# Designing a minibinder for phosphopantetheine adenylyltransferase

The target is phosphopantetheine adenylyltransferase from Erysipelotrichaceae, an enzyme of coenzyme A biosynthesis.

Target sequence: MTRAAFCGSFDPVTVGHIDLIKRAAPLFEEVIVFVSVNSSKSEAWSAATRKRWIEEAVCGLNNVRVEIQNGLSVDACKQAGARVLLRGIRPEDSAYEANMAYVNSQIDPSIETLCLFASAGMEHISSSNVREMLRYHVSIEGLVPDCVLKDLQPDFYHGEISL

The binder is a helical protein of 68 residues.

Starting sequence: RKFTEPEEIEGAIILARYIRDMKNMGGDTSEVRALLAALLNGEEDLEESLREAEEEYEEVKREYRRRQ

The two are predicted to dock like this:
């Protein structure tokens, strides 16, 4: 059975990402989640923080591990011994994902891109939308894992506090 | 930010081909890989670097043909 790599910024990780990881995990021997480093640009949170959020959100899955990587997704995929590069796809991103798959196939044709469609009800959840909501002080409850909500909007986290 | 502009897509394809061709010739691809990663991650202000890499790729192709 093959390994799959799921690469992204996860800035922050969303319930859409976690749903995709959970659906992919039973399909592969292992899913390696690679958190990309963008040290010279507008990362909202550190790679270490983003990795920790994913690890906490997937802690019940025995065949998922999270790594930090810089550089190309196909290189991370090859380094991990994976032959599949997983991508989440929504209708608005289909052209982007097709272009990315083409670029990656030019670099290393031995690695296949496999896209999973967002689950119903999650197709509009994205990290950029979450960051936009944070900018305008709108609740992100239900869009991100509890560990992210607790860190970023503790006043909306119902498991611990209410002011 | 997303990588969506036609010029950025074309640039990415050119860099991917450069990496492939350099790898096939046994050359060092590390700088071109770093540039492509920056482009795909939506980094800005890469126009000069892309132009330089494209010129280098054309020179590599011309040098290869001269040796034929």

The site on the target includes loop residues around Asn38 and Leu72, the nearby Asp75, and a helical stretch from Asp93 to Ile107. Every structure and outcome here is computed, and none is measured. Each mutant is built from, and compared with, the best design so far, called the reference. Replacements are always in the binder.

## 1. Position 37

Consider alanine 37 to arginine. Does it raise, lower, or preserve binding?

Prediction: It roughly preserves it.

Ala37, in the binder's second helix, rests against the target's Gly71. Arginine reaches the target's Leu72 and Ile107 and forms a salt bridge with Asp75. However, the binder shifts and its Arg33 leaves Leu72, so gains and losses may cancel. The reference stays.

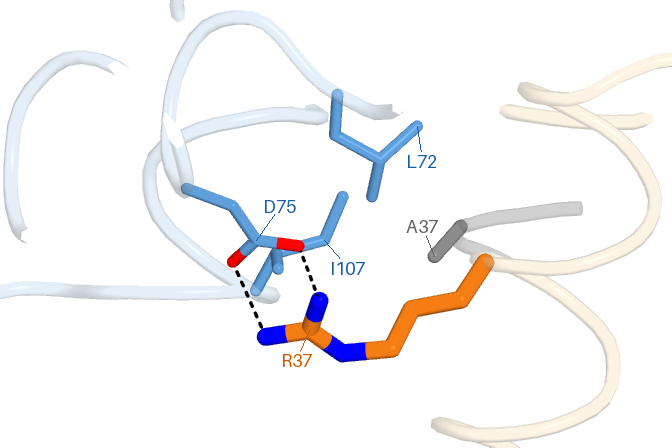
Alanine 37 to arginine near Leu72, Asp75 and Ile107, with the old binder laid onto the new pose; close-ups show the old side chain gray, the new one orange and target residues blue. In every panel, a dashed line is a polar contact in that particular model; the text follows the consensus of the predictions, so the two can differ.

## 2. Position 20

Which tag fits the arginine 20 to leucine mutant: better, worse, or tie?

Prediction: Worse.

From the binder's first helix, Arg20 hydrogen-bonds to the target's Gln106. A leucine side chain cannot do this, which may explain why the mutant has no reliable placement on the target.

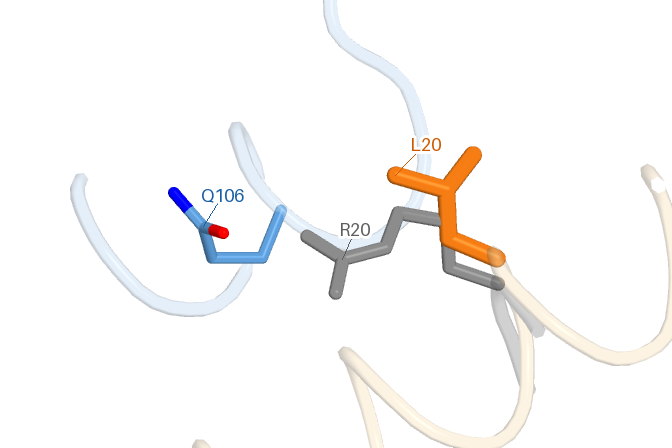
Arginine 20 to leucine, with the target's Gln106.

## 3. Position 16

Does alanine 16 to tryptophan render the binder less effective at binding?

Prediction: Yes, less effective.

Ala16, in the first helix, lies against the target's Ile107. With tryptophan, the binding arrangement becomes uncertain. The large ring probably lacks room where a methyl group fits.

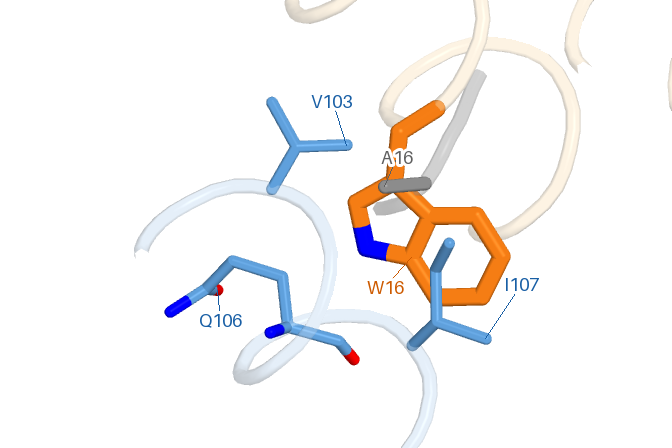
Alanine 16 to tryptophan, with the target's Val103, Gln106 and Ile107.

## 4. Positions 16, 36 and 41

With alanine 16 to methionine, leucine 36 to lysine and asparagine 41 to leucine, is binding stronger or weaker?

Prediction: Much weaker.

In the reference, Ala16 meets the target's Ile107, Leu36 meets Leu72 and Ile107, and Asn41 touches Asn38 and makes a backbone hydrogen bond with the target's Lys41. The mutant cannot be placed with confidence. Crowding at 16 or a charge among nonpolar neighbors at 36 could contribute, but neither is tested alone.

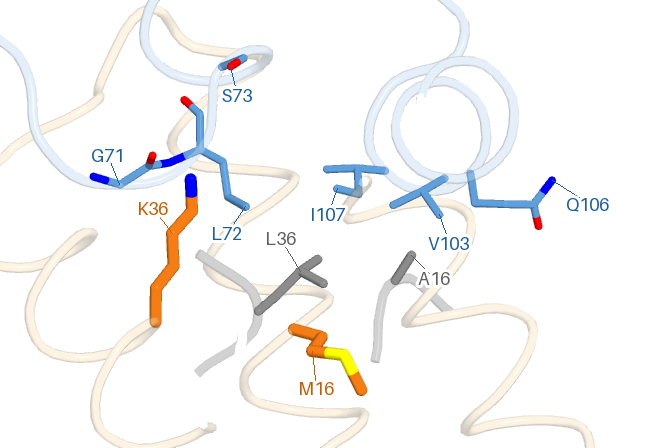
Leucine 36 to lysine and alanine 16 to methionine, laid onto the reference pose near the target's Leu72, Val103 and Ile107.

## 5. Positions 20, 23 and 41

How do arginine 20 to isoleucine, lysine 23 to phenylalanine and asparagine 41 to serine change binding?

Prediction: They erode it severely.

No dependable pose emerges. Like leucine, isoleucine cannot reproduce Arg20's hydrogen bond to the target's Gln106. Yet Lys23, which grazes the target's Ile107, and Asn41, beside its Asn38, also change, so the cause remains open.

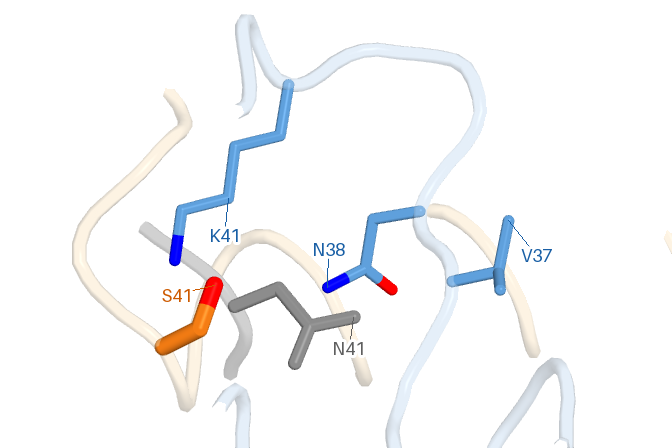
Asparagine 41 to serine, with the target's Val37, Asn38 and Lys41.

## 6. Position 23

Consider lysine 23 to glutamine. Does binding rise, fall, or hold?

Prediction: It rises.

Where lysine only brushes the target's Ile107, glutamine hydrogen-bonds to that residue's backbone. Its neutral amide seems well suited to this exposed polar group. The binder's Ile19 also settles against Ile107, while Leu36 loses touch with it. This mutant becomes the reference.

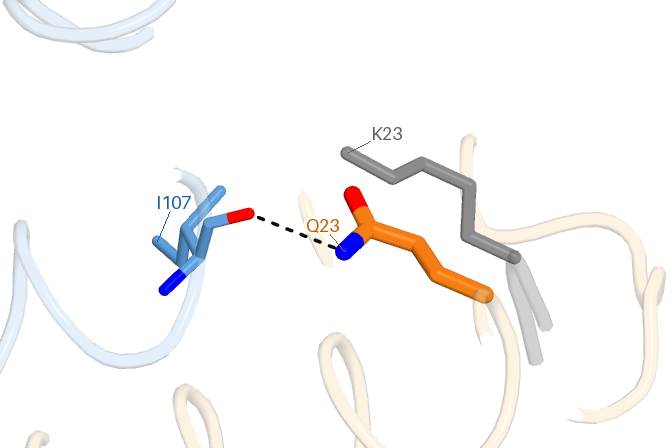
Lysine 23 to glutamine, with the target's Ile107.

## 7. Position 43

Would you tag glutamate 43 to tyrosine as better, worse, or a tie?

Prediction: Far worse.

Glu43, in a binder loop, hydrogen-bonds to the target's Ser40. Tyrosine leans on Ser39 and Ser40 without that bond, and the binder's Asn41 no longer nestles against the target's Asn38. A ring seems a poor substitute for a carboxylate beside this polar loop.

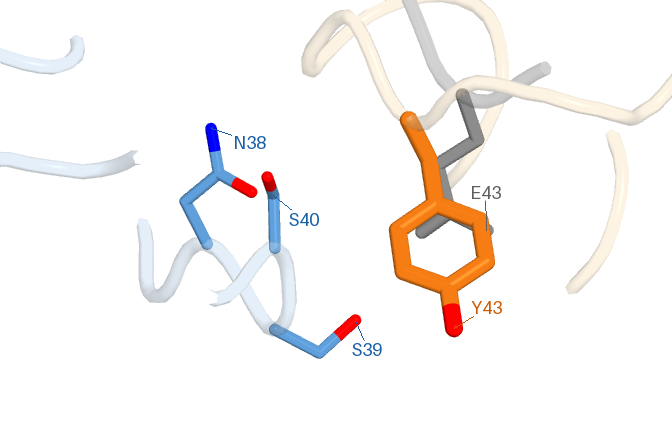
Glutamate 43 to tyrosine, with the target's Asn38, Ser39 and Ser40.

## 8. Position 43

Does glutamate 43 to aspartate make the binder less effective?

Prediction: Yes, less effective.

Aspartate keeps the charge and the hydrogen bond to the target's Ser40, but loses glutamate's close packing there. Although the binder's Ala12 gains contact with the target's Val103, the result suggests that length matters at 43 as well as charge.

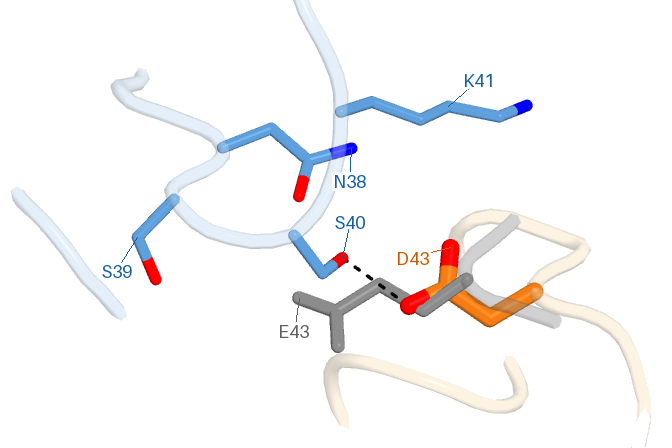
Glutamate 43 to aspartate, with the target's loop from Asn38 to Lys41.

## 9. Positions 5, 37 and 56

Which word suits binding after glutamate 5 to arginine, alanine 37 to asparagine and glutamate 56 to arginine: stronger or weaker?

Prediction: Neither; about equal.

Positions 5 and 56, in the first and third helices, have no lasting hold on the target before or after. Asn37 keeps alanine's contact with the target's Gly71 but not with Leu72. The binder's Arg17 gains a hydrogen bond to the target's Gln106, while Gln23 loses its own to Ile107, perhaps an even trade. The reference stays.

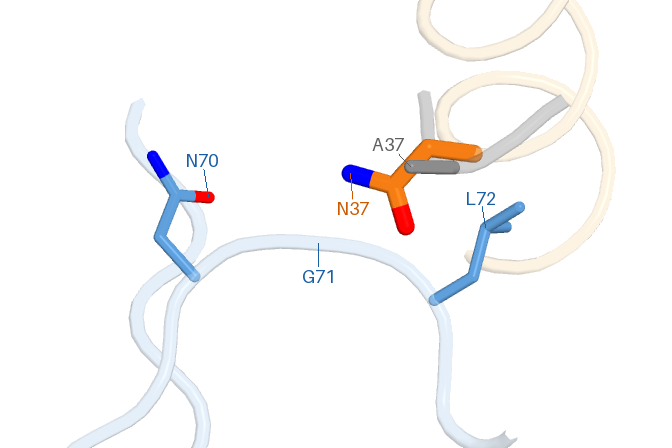
Alanine 37 to asparagine, with the target's Asn70, Gly71 and Leu72.

## 10. Position 43

Briefly, what does glutamate 43 to arginine do to binding?

Prediction: It erodes it sharply.

Glutamate's partner is the target's Ser40, but with arginine the whole pose is in doubt. Together with tyrosine and aspartate, this suggests that the spot suits an acidic side chain of glutamate's length.

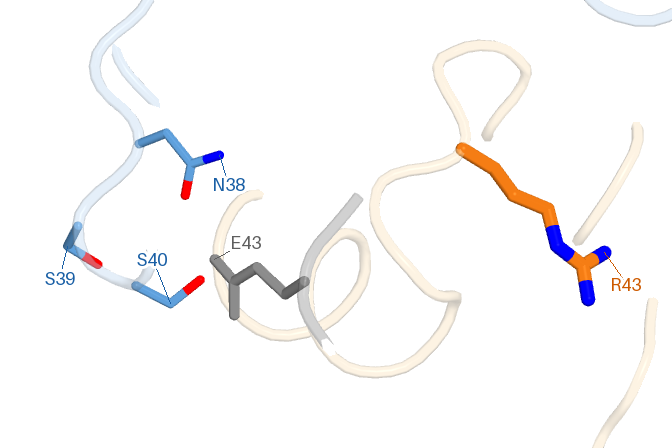
Glutamate 43 to arginine, laid onto the reference pose near the target's Asn38, Ser39 and Ser40.

## 11. Position 20

Consider arginine 20 to asparagine. Does it raise, lower, or preserve binding?

Prediction: It lowers it.

Asparagine touches the target's Ile107 instead of bonding to Gln106, and the binder's Glu43 loses its bond to the target's Ser40. Since both leucine and asparagine fall short, position 20 probably needs reach as well as polarity.

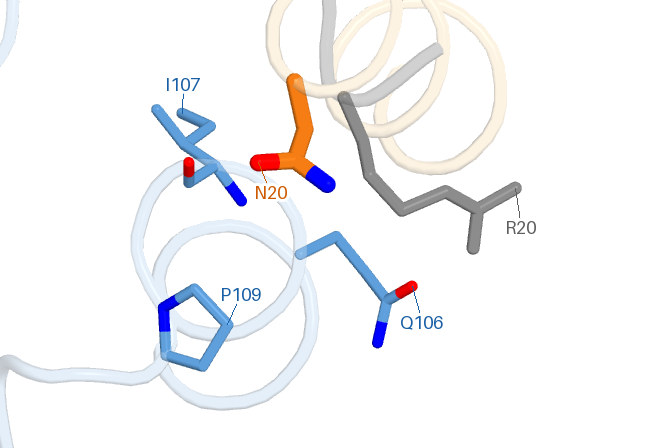
Arginine 20 to asparagine, with the target's Gln106, Ile107 and Pro109.

## 12. Positions 5, 9 and 16

Which tag fits glutamate 5 to arginine, isoleucine 9 to threonine and alanine 16 to glycine together: better, worse, or tie?

Prediction: Better.

Position 5, previously unengaged, now forms a salt bridge with the target's Asp93 and lies against Tyr96, despite the like charge of Arg90 nearby. Thr9 adds the target's Met100 to isoleucine's contact with Asn99. Gly16 only skims the target's Val103, Gln106 and Ile107, where alanine sat snugly.

Elsewhere, the binder's Glu8 hydrogen-bonds to Tyr96 and its Ala12 meets Met100, while its Ile13 and Arg17 release Tyr102 and its Leu40 leaves Met100. Smaller side chains may let the first helix settle differently, since Arg5 found no partner in mutant 9. No single replacement can be credited, and all three enter the reference.

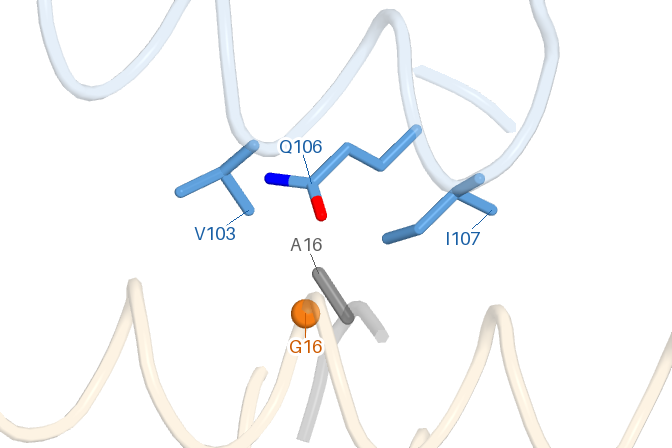
Alanine 16 to glycine, with the target's Val103, Gln106 and Ile107.

## 13. Position 33

Does arginine 33 to valine leave the binder less effective?

Prediction: Yes, far less effective.

Arg33, in the second helix, lies along the target's Leu72 and pairs with Asp75. Valine keeps only the nonpolar contact, and the binder's Gln23 also loses its bond to Ile107. The salt bridge appears to help anchor the wider interface.

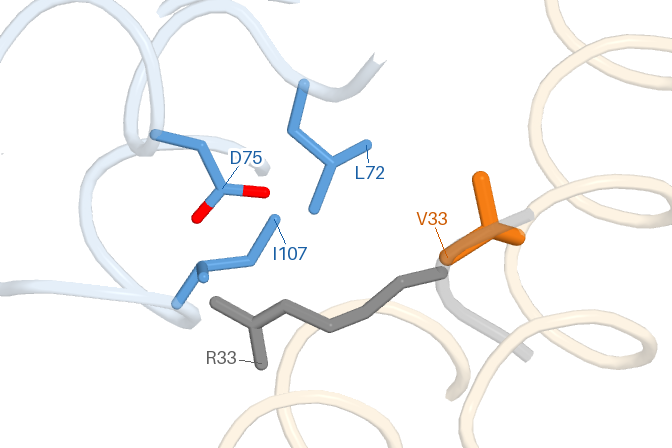
Arginine 33 to valine, with the target's Leu72, Asp75 and Ile107.

## 14. Position 23

Is binding stronger or weaker with glutamine 23 to histidine?

Prediction: Much weaker.

Glutamine's bond to the target's Ile107 backbone disappears, and histidine finds no stable partner. The binder's Glu8 also lets go of the target's Tyr96. A rigid ring probably cannot match the geometry of the flexible amide.

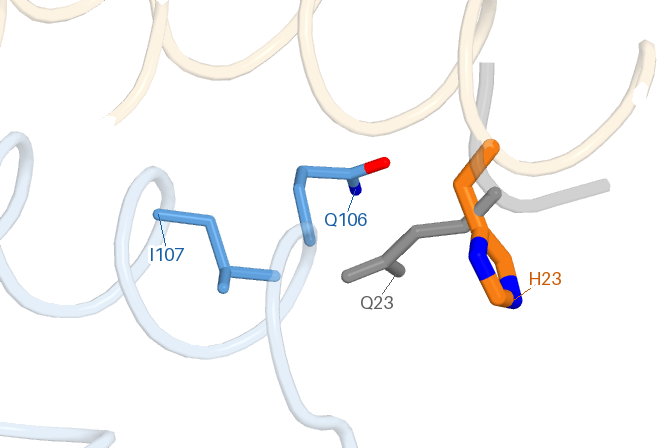
Glutamine 23 to histidine, with the target's Gln106 and Ile107.

## 15. Position 13

In short, how does isoleucine 13 to valine change binding?

Prediction: It erodes it.

Ile13 contacts the target's Asn99, whereas valine meets Tyr102 and Val103. The binder's Arg5 loses the target's Asp93 and Tyr96, and Glu8 loses its bond to Tyr96. Removing one carbon may be enough to unsettle the start of the first helix.

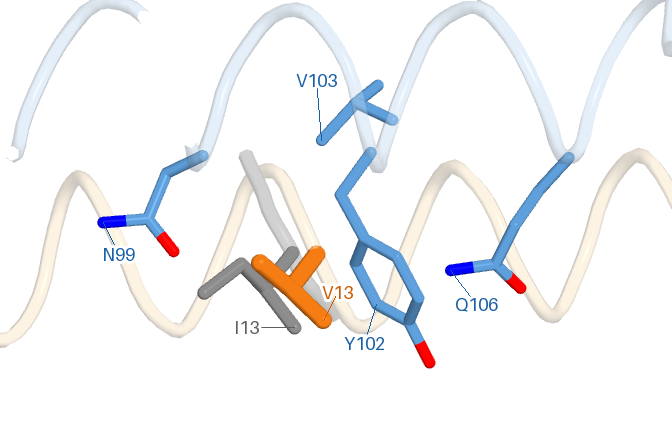
Isoleucine 13 to valine, with the target's Asn99, Tyr102 and Val103.

## 16. Positions 12, 13 and 41

Consider alanine 12 to glycine, isoleucine 13 to glutamine and asparagine 41 to glutamine. Does binding rise, fall, or hold?

Prediction: It falls steeply.

Gly12 gives up alanine's contact with the target's Met100 and merely grazes Val103. Gln13 trades the target's Asn99 for Tyr102, Val103 and Gln106, while Gln41 hydrogen-bonds to Asn38 in place of asparagine's backbone bond. The binder shifts, bringing its Phe3 onto Tyr96 and Asn99 but breaking the polar links of Arg5 and Glu8. Those losses echo Val13, though this mutant cannot separate its replacements.

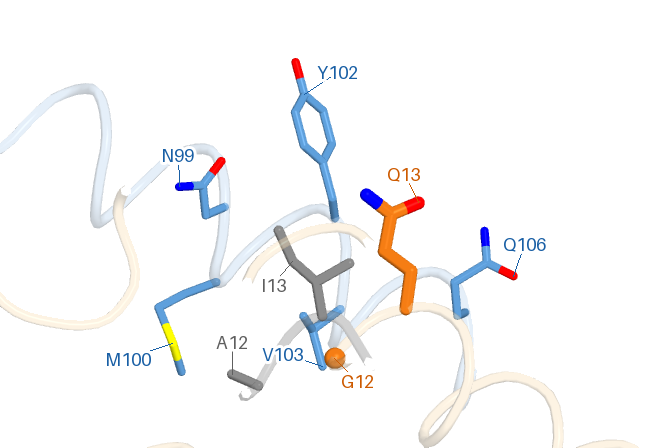
Isoleucine 13 to glutamine and alanine 12 to glycine, with the target's Asn99, Met100, Tyr102, Val103 and Gln106.

## 17. Position 41

How would you tag asparagine 41 to glutamine alone: better, worse, or tie?

Prediction: Better.

The backbone hydrogen bond to the target's Asn38 is lost, and glutamine only lightly touches Val37, Asn38 and Gly71. These contacts do not explain the gain. The result does suggest that mutant 16's decline involves position 12, position 13 or both. Gln41 joins the reference.

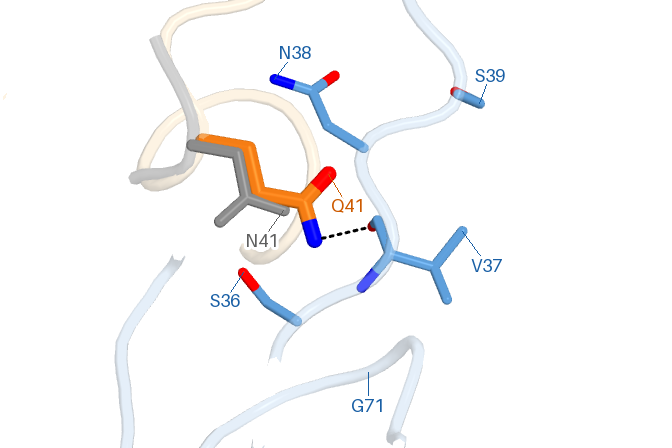
Asparagine 41 to glutamine, with the target's Val37, Asn38 and Gly71.

## What this target wants from a binder

The best design carries Arg5, Thr9, Gly16, Gln23 and Gln41. It is predicted to bind far better than the starting design, with a confidently modelled interface.

Final sequence: RKFTRPEETEGAIILGRYIRDMQNMGGDTSEVRALLAALLQGEEDLEESLREAEEEYEEVKREYRRRQ

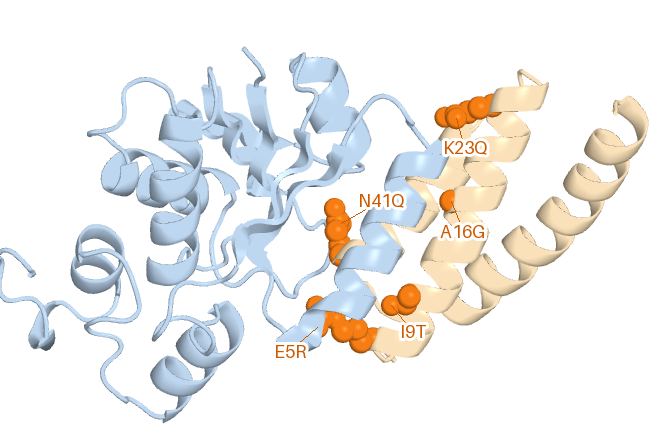
The final complex, with the target pale blue, the binder pale orange and side chains that differ from the start as orange spheres.

The predictions favor a first helix with polar anchors at both ends. At one end, the binder's Arg5 pairs with the target's Asp93 and Glu8 bonds to Tyr96. At the other, Gln23 bonds to the backbone of Ile107. Between them, Thr9, Ala12, Ile13 and Ile19 cover the target's Asn99, Met100, Val103 and Ile107, and the long Arg20 lies against Gln106. Position 16 seems best kept small, although glycine, like Arg5 and Thr9, is supported only in combination.

On the second helix, the predictions favor Arg33 for its salt bridge to the target's Asp75, with Leu36 against Leu72. Position 37 tolerates more than alanine, without a clear gain. Glutamine is preferred at 41 and glutamate at 43, though neither is a main contact in the final model.

The changes to avoid, by these predictions, are bulk at 16, shorter side chains at 13, 20 or 43, a ring at 23 or 43, a positive charge at 43, and loss of the charge at 33.